A binder for this site has to cover exposed hydrophobic side chains, mostly leucines and a phenylalanine, while accommodating the charged and polar groups around them. Burying the first is generally favorable, but burying the second without a hydrogen-bonding partner has a cost. The target is a DNA-binding protein from a Methylocystaceae bacterium, possibly a single domain of it, and the site spans several helices and adjoining loops. All structures and binding effects here are model predictions, not experimental findings.

Target sequence: MYESKNKYASQKEKLFTLSERLEHGMLKPQEVWSLAGKAKTTFYEDVKAGKVVLRKIGLRSSGVYGPDAKRYIESCLSFVGD

The starting binder is a nanobody of 118 residues: QVQLQESGGGLVQAGGSLRLSCAASGSTSSIIATGWYRQAPGKEREFVAAINFLGSTRYADSVKGRFTISRDNAKNTVYLQMNSLKPEDTAVYYCAVREFGSPPLAYWGQGTQVTVSS

In silico complex, binder last:
């Protein structure tokens, strides 16, 4: 019971939090490709091509600097089906 | 699920204006982008305009300066203001949304006819 309500609330809270992090923080790679409307594999092809940069943010984690992620998401402007 | 309802299409003289609406209902909190596409008879569906959750917009070159996409979050509605319409803008106009998630999911409206007479 609790988990189904928490899932929907968590997604809504993530979008609000992600908007703030896009201005001043860091995003996880999965957050970036989901917001850009890209498949995981396509996202990492874009990383390899230099269209978006991964940065180490801890010993075992990488992320994207928020303003860089924002530019990438806006450049992809996920047109449905594209 | 998300349901989309387009409205505002019709017959208009060249040089005229129309405003299309795309009202979203259902599970709308995960919508990250809304776009307009059009399809004329005998042609492939083509991109017209889009707006994302950050407010960023994109337009097809053929409509830049004439069409404006906007969003009213309180009504879960996206608008396409079409000014200086030309006969070549005649098409069925579809709205579509993309949801946050993996894999990305998309939903389409049923379409609204726009006819521009010379």
């Amino acid at each position: 019971m609790y988990e189904s309500k928490n899932k929907y609330a968590s997604q809504k809270e993530k979008l609000f939090t992600l908007s703030e992090r896009l201005e001043h923080g860091m995003l996880k790679p999965q957050e970036v490709w989901s917001l850009a409307g890209k498949a995981k594999t396509t996202f990492y092809e874009d990383v390899k091509a230099g269209k978006v940069v991964l940065r180490k943010i801890g010993l075992r984690s990488s992320g994207v600097y928020g303003p860089d992620a924002k530019r990438y998401i806006e450049s992809c402007l996920s047109f449905v089906g594209d | 699920q998300v349901q989309l309802q387009e409205s505002g299409g019709g017959l208009v003289q060249a040089g005229g204006s129309l405003r299309l609406s795309c009202a979203a209902s259902g599970s709308t909190s995960s919508i990250i982008a809304t776009g307009w596409y059009r399809q004329a008879p005998g042609k492939e569906r083509e991109f017209v305009a889009a707006i994302n959750f950050l407010g960023s917009t994109r337009y097809a070159d053929s409509v830049k300066g004439r069409f404006t996409i906007s969003r009213d979050n309180a009504k879960n509605t996206v608008y396409l203001q079409m000014n200086s319409l030309k006969p070549e803008d005649t098409a069925v106009y579809y709205c579509a949304v993309r949801e946050f998630g993996s894999p990305p999911l998309a939903y389409w409206g049923q379409g609204t006819q726009v006819t521009v007479s010379s």

Numbering runs sequentially along each chain and follows no antibody scheme. Substitutions are always in the binder, and each trial is built on, and compared with, the best design so far.

Trial 1 is I32→F in CDR1, where the isoleucine rests against target L35. The variant's predicted grip on the target is looser than before. No reliable bound arrangement emerges, so the cause is uncertain, though a rigid ring may not fit where the branched chain does.

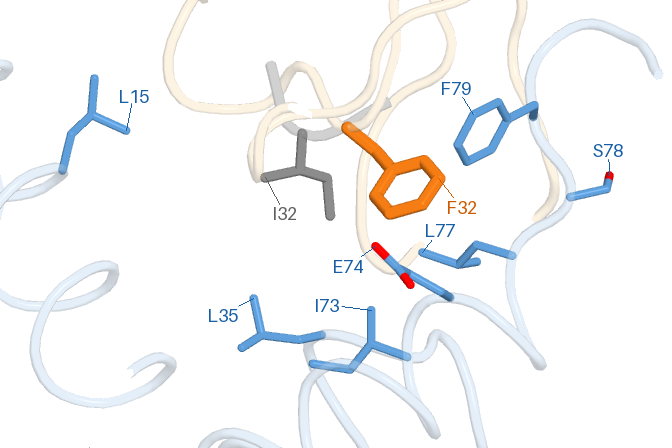
I32→F near target L15, L35 and F79, with the old side chain in gray, the new one in orange and target residues in blue. Only one of the repeated predictions is pictured each time, with dashes for its possible hydrogen bonds; the discussion ignores those that don't recur across predictions.

Trial 2, S102→W, replaces a CDR3 serine that only grazes target W33 and S34. The modeled complex suggests that this loosens binding. The variant cannot be placed with confidence, and one possibility is that this edge of the interface lacks room for an indole.

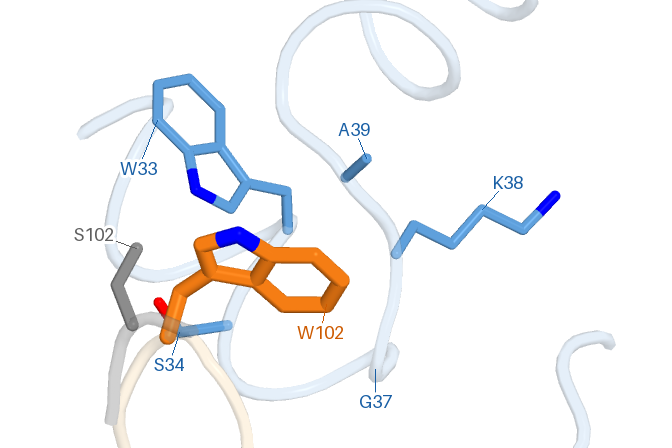
S102→W with target W33, S34, G37 and K38.

Trial 3 is R58→L in CDR2. The arginine hydrogen-bonds to the backbone of target S75 and lies against L77 and F79. With leucine in place, the binder is expected to bind about equally well. Only the L77 contact survives, and binder R98 also leaves target V80. The arginine's hydrogen bond therefore seems dispensable here, and the starting design stays.

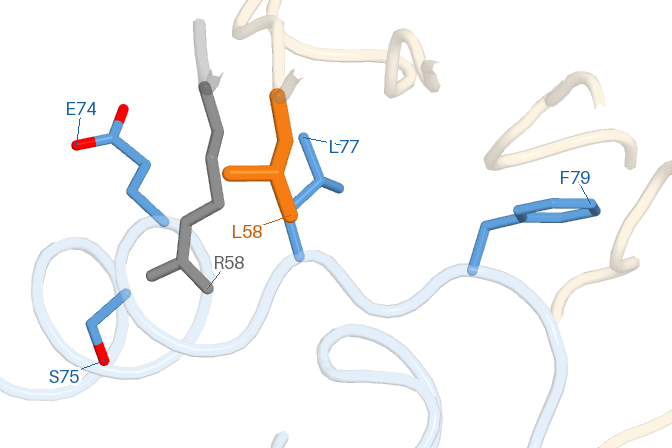
R58→L with target E74, S75, L77 and F79.

Trial 4, S29→N, changes a CDR1 serine that just brushes target L15. The result is predicted to be a roughly equivalent binder. The asparagine reaches target K12, but touching a flexible lysine probably adds little, and the substitution is not kept.

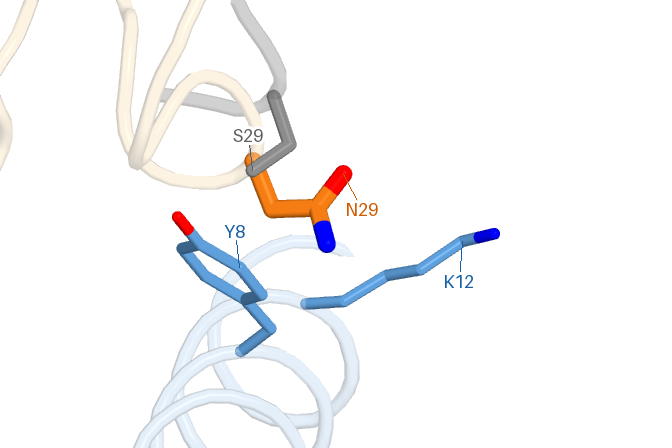
S29→N with target Y8 and K12.

Trial 5 combines F53→W/L54→Y/F100→Y. In CDR2, F53 contacts target L22 and L35, and L54 contacts L22, K70 and E74. In CDR3, F100 covers target L15, L18, S34 and L35. The predicted verdict is a gain, and this becomes the best design so far.

All three positions keep their contacts. W53 adds a hydrogen bond to target S19, Y54 adds one to E74, and Y100 extends to K14. Elsewhere, binder F47 meets target S78 and binder S102 hydrogen-bonds to W33, while binder R98 loses its V80 contact and its bond to the F79 backbone. Rings with a polar group plausibly suit a leucine patch with a polar rim, but no single substitution can be credited.

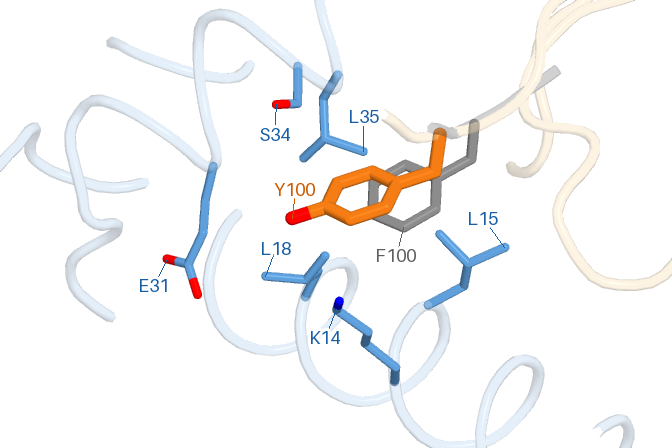
F100→Y with target K14, L15, L18, S34 and L35.

Trial 6 is W53→I/S56→H/R98→V. W53 bonds to target S19 and covers L22 and L35, while S56 in CDR2 bonds to E74. R98 in CDR3 lies against target G37 and F79 and bonds to the S78 backbone. The variant is predicted to bind much less strongly. It has no dependable modeled position. Replacing three hydrogen-bonding side chains at once may be too disruptive, but their shares cannot be separated.

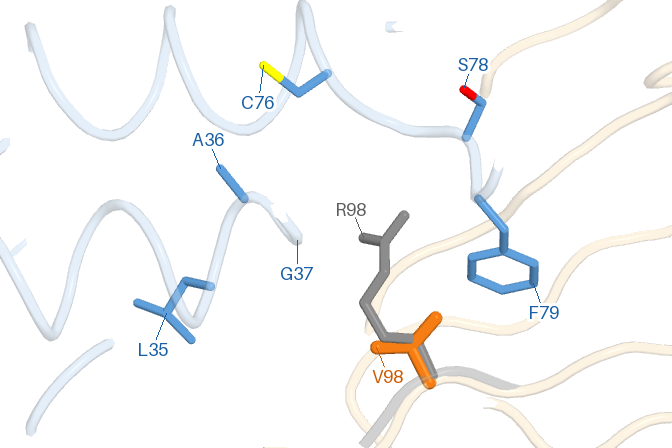
R98→V near target G37, S78 and F79, with the variant laid onto the earlier design's pose.

Trial 7, N52→F, changes a CDR2 asparagine that touches target L77. The computed grip is far tighter than before, and the substitution is carried forward. The phenylalanine spans target I73, E74 and L77, probably covering nonpolar surface that a short amide covers poorly.

The neighbors adjust too. Framework Y37 bonds to the backbone of target L77, and framework F47 moves from S78 onto L77, which binder A50 largely leaves. Binder W53 gains target L15 but loses its S19 hydrogen bond, so that bond appears not to be essential.

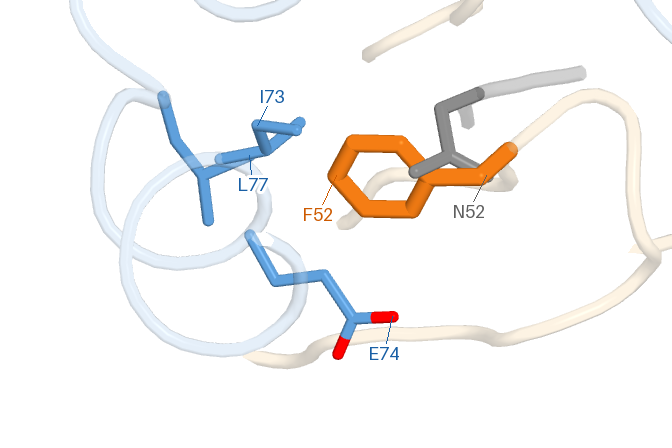
N52→F with target I73, E74 and L77.

Trial 8 is P103→A, at a CDR3 proline with no lasting target contact. The model suggests essentially unchanged binding. Alanine makes no lasting contact either, and the loop apparently does not depend on proline's rigidity. The proline is retained.

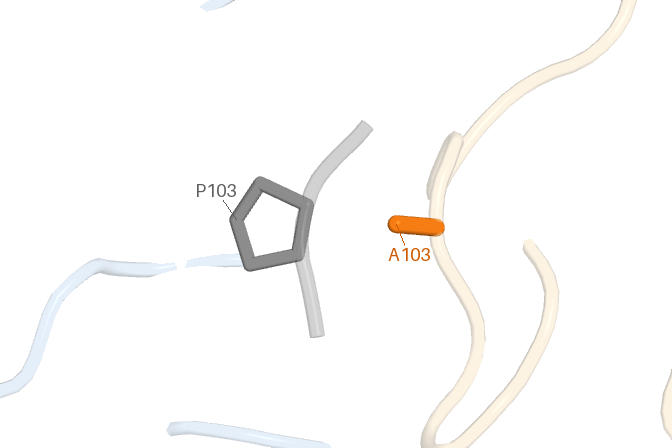
P103→A, with the old binder laid onto the new pose and no target residue close enough to draw.

Trial 9 is R58→Y. By now the arginine bonds to the backbone of target E74 and lies against E74 and L77. With tyrosine in place, the binder is expected to bind worse. The tyrosine touches and hydrogen-bonds to E74, but the L77 contact goes, as does the bond from binder S56 to E74. Leucine was tolerated in an earlier background and kept L77, so losing that contact or displacing S56 is a likelier cause than losing the charge.

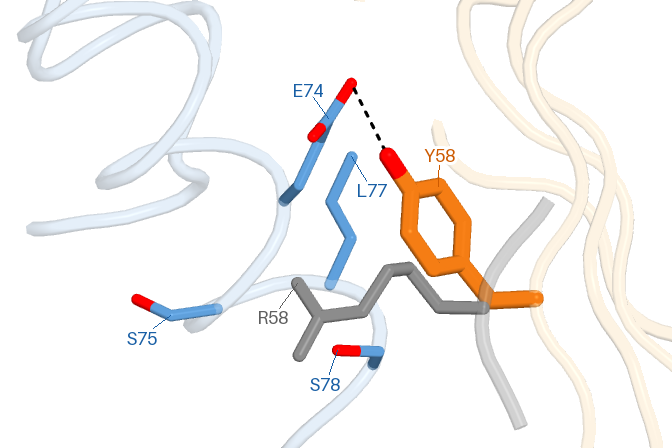
R58→Y with target E74, S75, L77 and S78.

Trial 10, S30→W, replaces a CDR1 serine that touches and hydrogen-bonds to target Q11. This makes a poorer predicted binder. The tryptophan spreads over target Q11, K14 and L15, but the hydrogen bond disappears and binder Y100 loses L15. The new ring seems to compete for surface that was already covered.

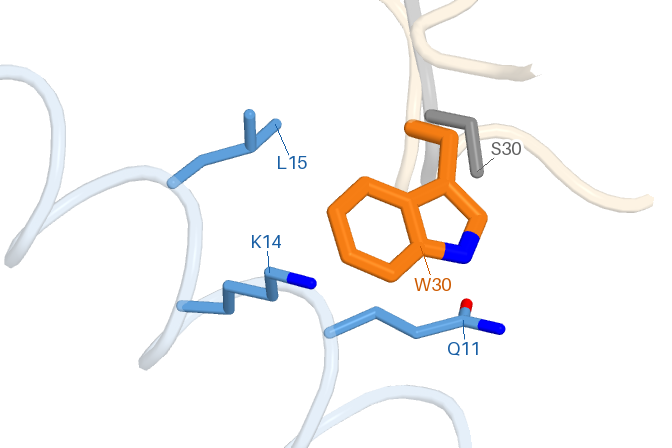
S30→W with target Q11, K14 and L15.

Trial 11 is R58→D/A96→V/R98→A. R58 engages target E74 and L77, and A96 in CDR3 touches F79. R98 lies along target A36, G37 and F79 and bonds to the C76 backbone. The computed verdict is a large loss. No trustworthy complex is obtained. Aspartate could repel target E74, valine could crowd F79, and alanine cannot match arginine's reach, but none of these ideas is tested alone.

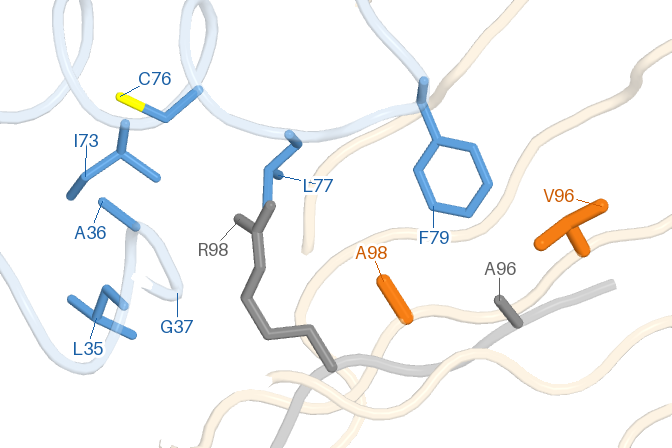
R98→A and A96→V with target A36, G37, C76 and F79.

Trial 12 is S29→L/A50→W/G101→L. S29 now touches target Y8, while A50 in CDR2 only skims L77 and G101 in CDR3 only skims S34. The variant is predicted to bind far less strongly. L29 still touches Y8, W50 presses on L77, and L101 finds no steady partner. Binder S30 loses its bond to target Q11, and binder F52 leaves I73. The added bulk, taken together, probably pushes existing contacts out of place.

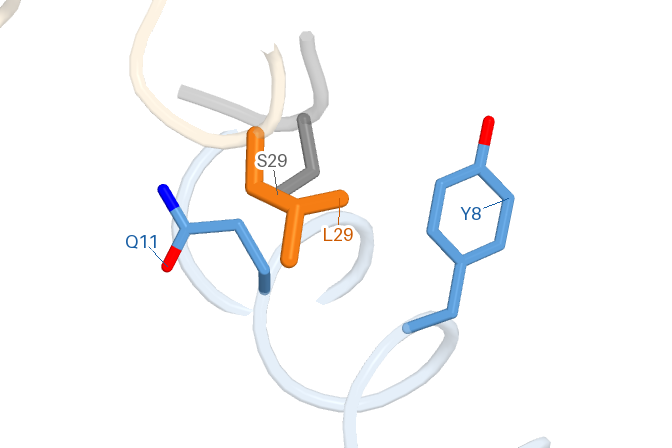
S29→L with target Y8 and Q11.

Trial 13, A96→Y, alters the alanine beside target F79. The modeled grip is looser than before. Despite its size, the tyrosine makes no consistent target contact. A methyl group may be about all that fits against F79 from this position.

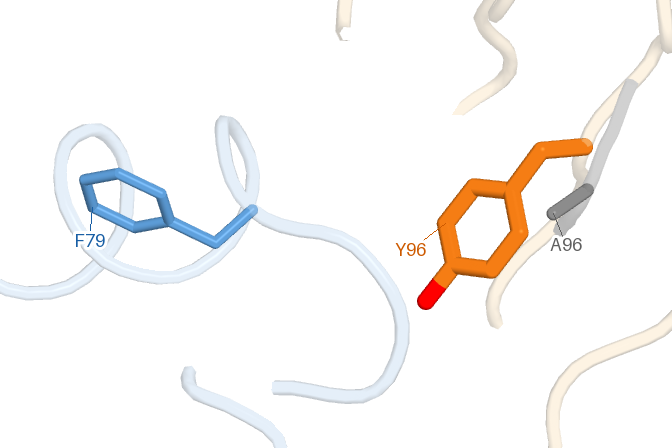
A96→Y with target F79.

Trial 14 is A33→T, at a CDR1 alanine with no consistent target contact. The modeled complex suggests tighter binding, and this becomes the best design so far. The threonine reaches target F79, and its short branched side chain plausibly fills a small gap beside the ring.

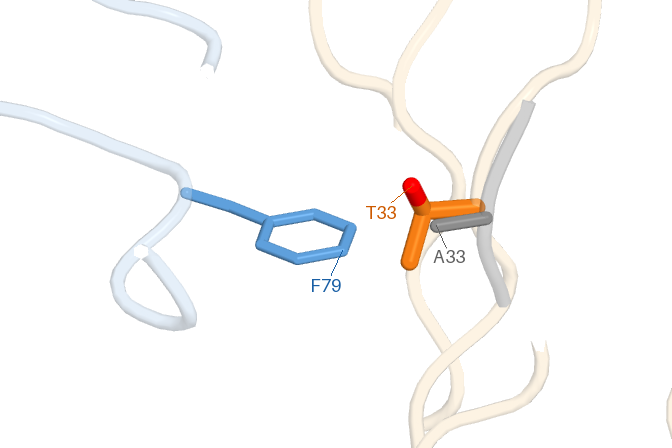
A33→T with target F79.

Trial 15 is T33→N/A50→I/S56→T. T33 touches target F79, A50 skims L77, and S56 hydrogen-bonds to E74. With these in place, the binder is expected to bind much worse. I50 reaches F79, but N33 only grazes target L35 and F79, and T56 only grazes K70 and E74, without the hydrogen bond. Binder P104 gains target S34, while F52 loses L77 and R98 loses A36 and its bond to the C76 backbone. These combined losses likely outweigh the new contacts.

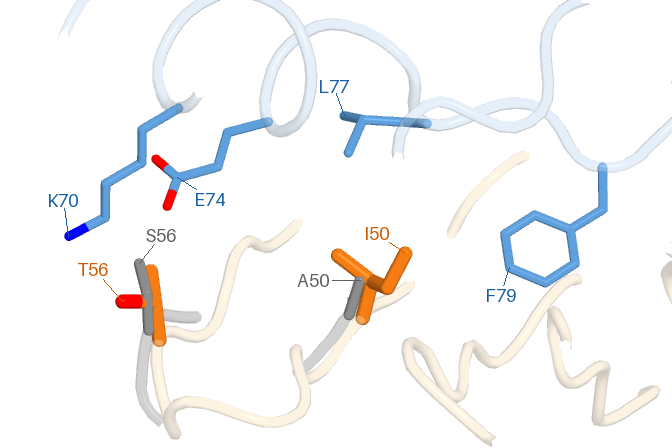
A50→I and S56→T with target K70, E74, L77 and F79.

Trial 16 is I31→V/T33→I/S102→G. In CDR1, I31 brushes target L15 and T33 touches F79, while S102 in CDR3 brushes Q30 and S34. The result is a much poorer predicted binder. V31 still brushes L15, G102 has no steady contact, and I33 lies on target L77 instead of F79. Binder A96 and A106 also lose F79, although R98 gains bonds to the backbone of target L35 and A36. Uncovering F79 is a plausible cause, but it cannot be assigned to one substitution.

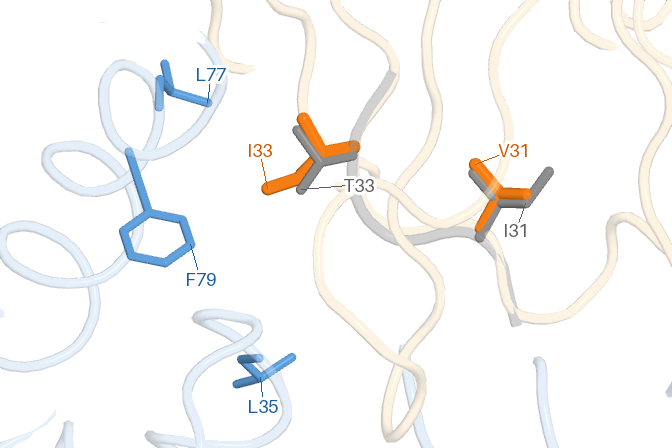
T33→I and I31→V with target L35, L77 and F79.

The best design overall is that of trial 14, carrying A33→T/N52→F/F53→W/L54→Y/F100→Y. Its interface is modeled with confidence, and it is predicted to bind far better than the starting design.

Final sequence: QVQLQESGGGLVQAGGSLRLSCAASGSTSSIITTGWYRQAPGKEREFVAAIFWYGSTRYADSVKGRFTISRDNAKNTVYLQMNSLKPEDTAVYYCAVREYGSPPLAYWGQGTQVTVSS

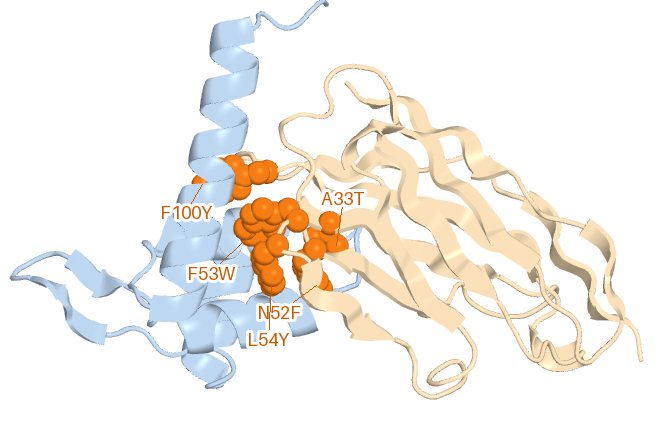
The whole final complex, with the target in pale blue, the binder in pale orange and the side chains that differ from the start as orange spheres.

The predictions favor aromatic side chains over the target's helical hydrophobic surface. Binder F52 covers target I73 and L77, and is the single substitution with the largest predicted gain. Binder W53, Y54 and Y100, favored as a group, join I32 in covering target L15, L18, L22 and L35. Around target F79, the predictions favor small side chains at binder positions 33 and 96, threonine and alanine, alongside Y37, A106, W108 and the long R98, which also bonds to the target backbone.

At the rim, the favored design keeps polar partners: binder S30 for target Q11, and binder Y54, S56 and R58 for target E74, the last through a salt bridge. Binder positions 29 and 103 appear tolerant of modest changes, and 58 accepts leucine in the starting background.

The predictions disfavor tryptophan at binder positions 30 and 102, phenylalanine at 32, and tyrosine at 58 and 96. Enlarging A50 or replacing R98 also calls for caution, though both are tested only in combinations. On this target, added bulk appears to help where it reaches uncovered nonpolar surface, and to hurt where it crowds a contact already in place.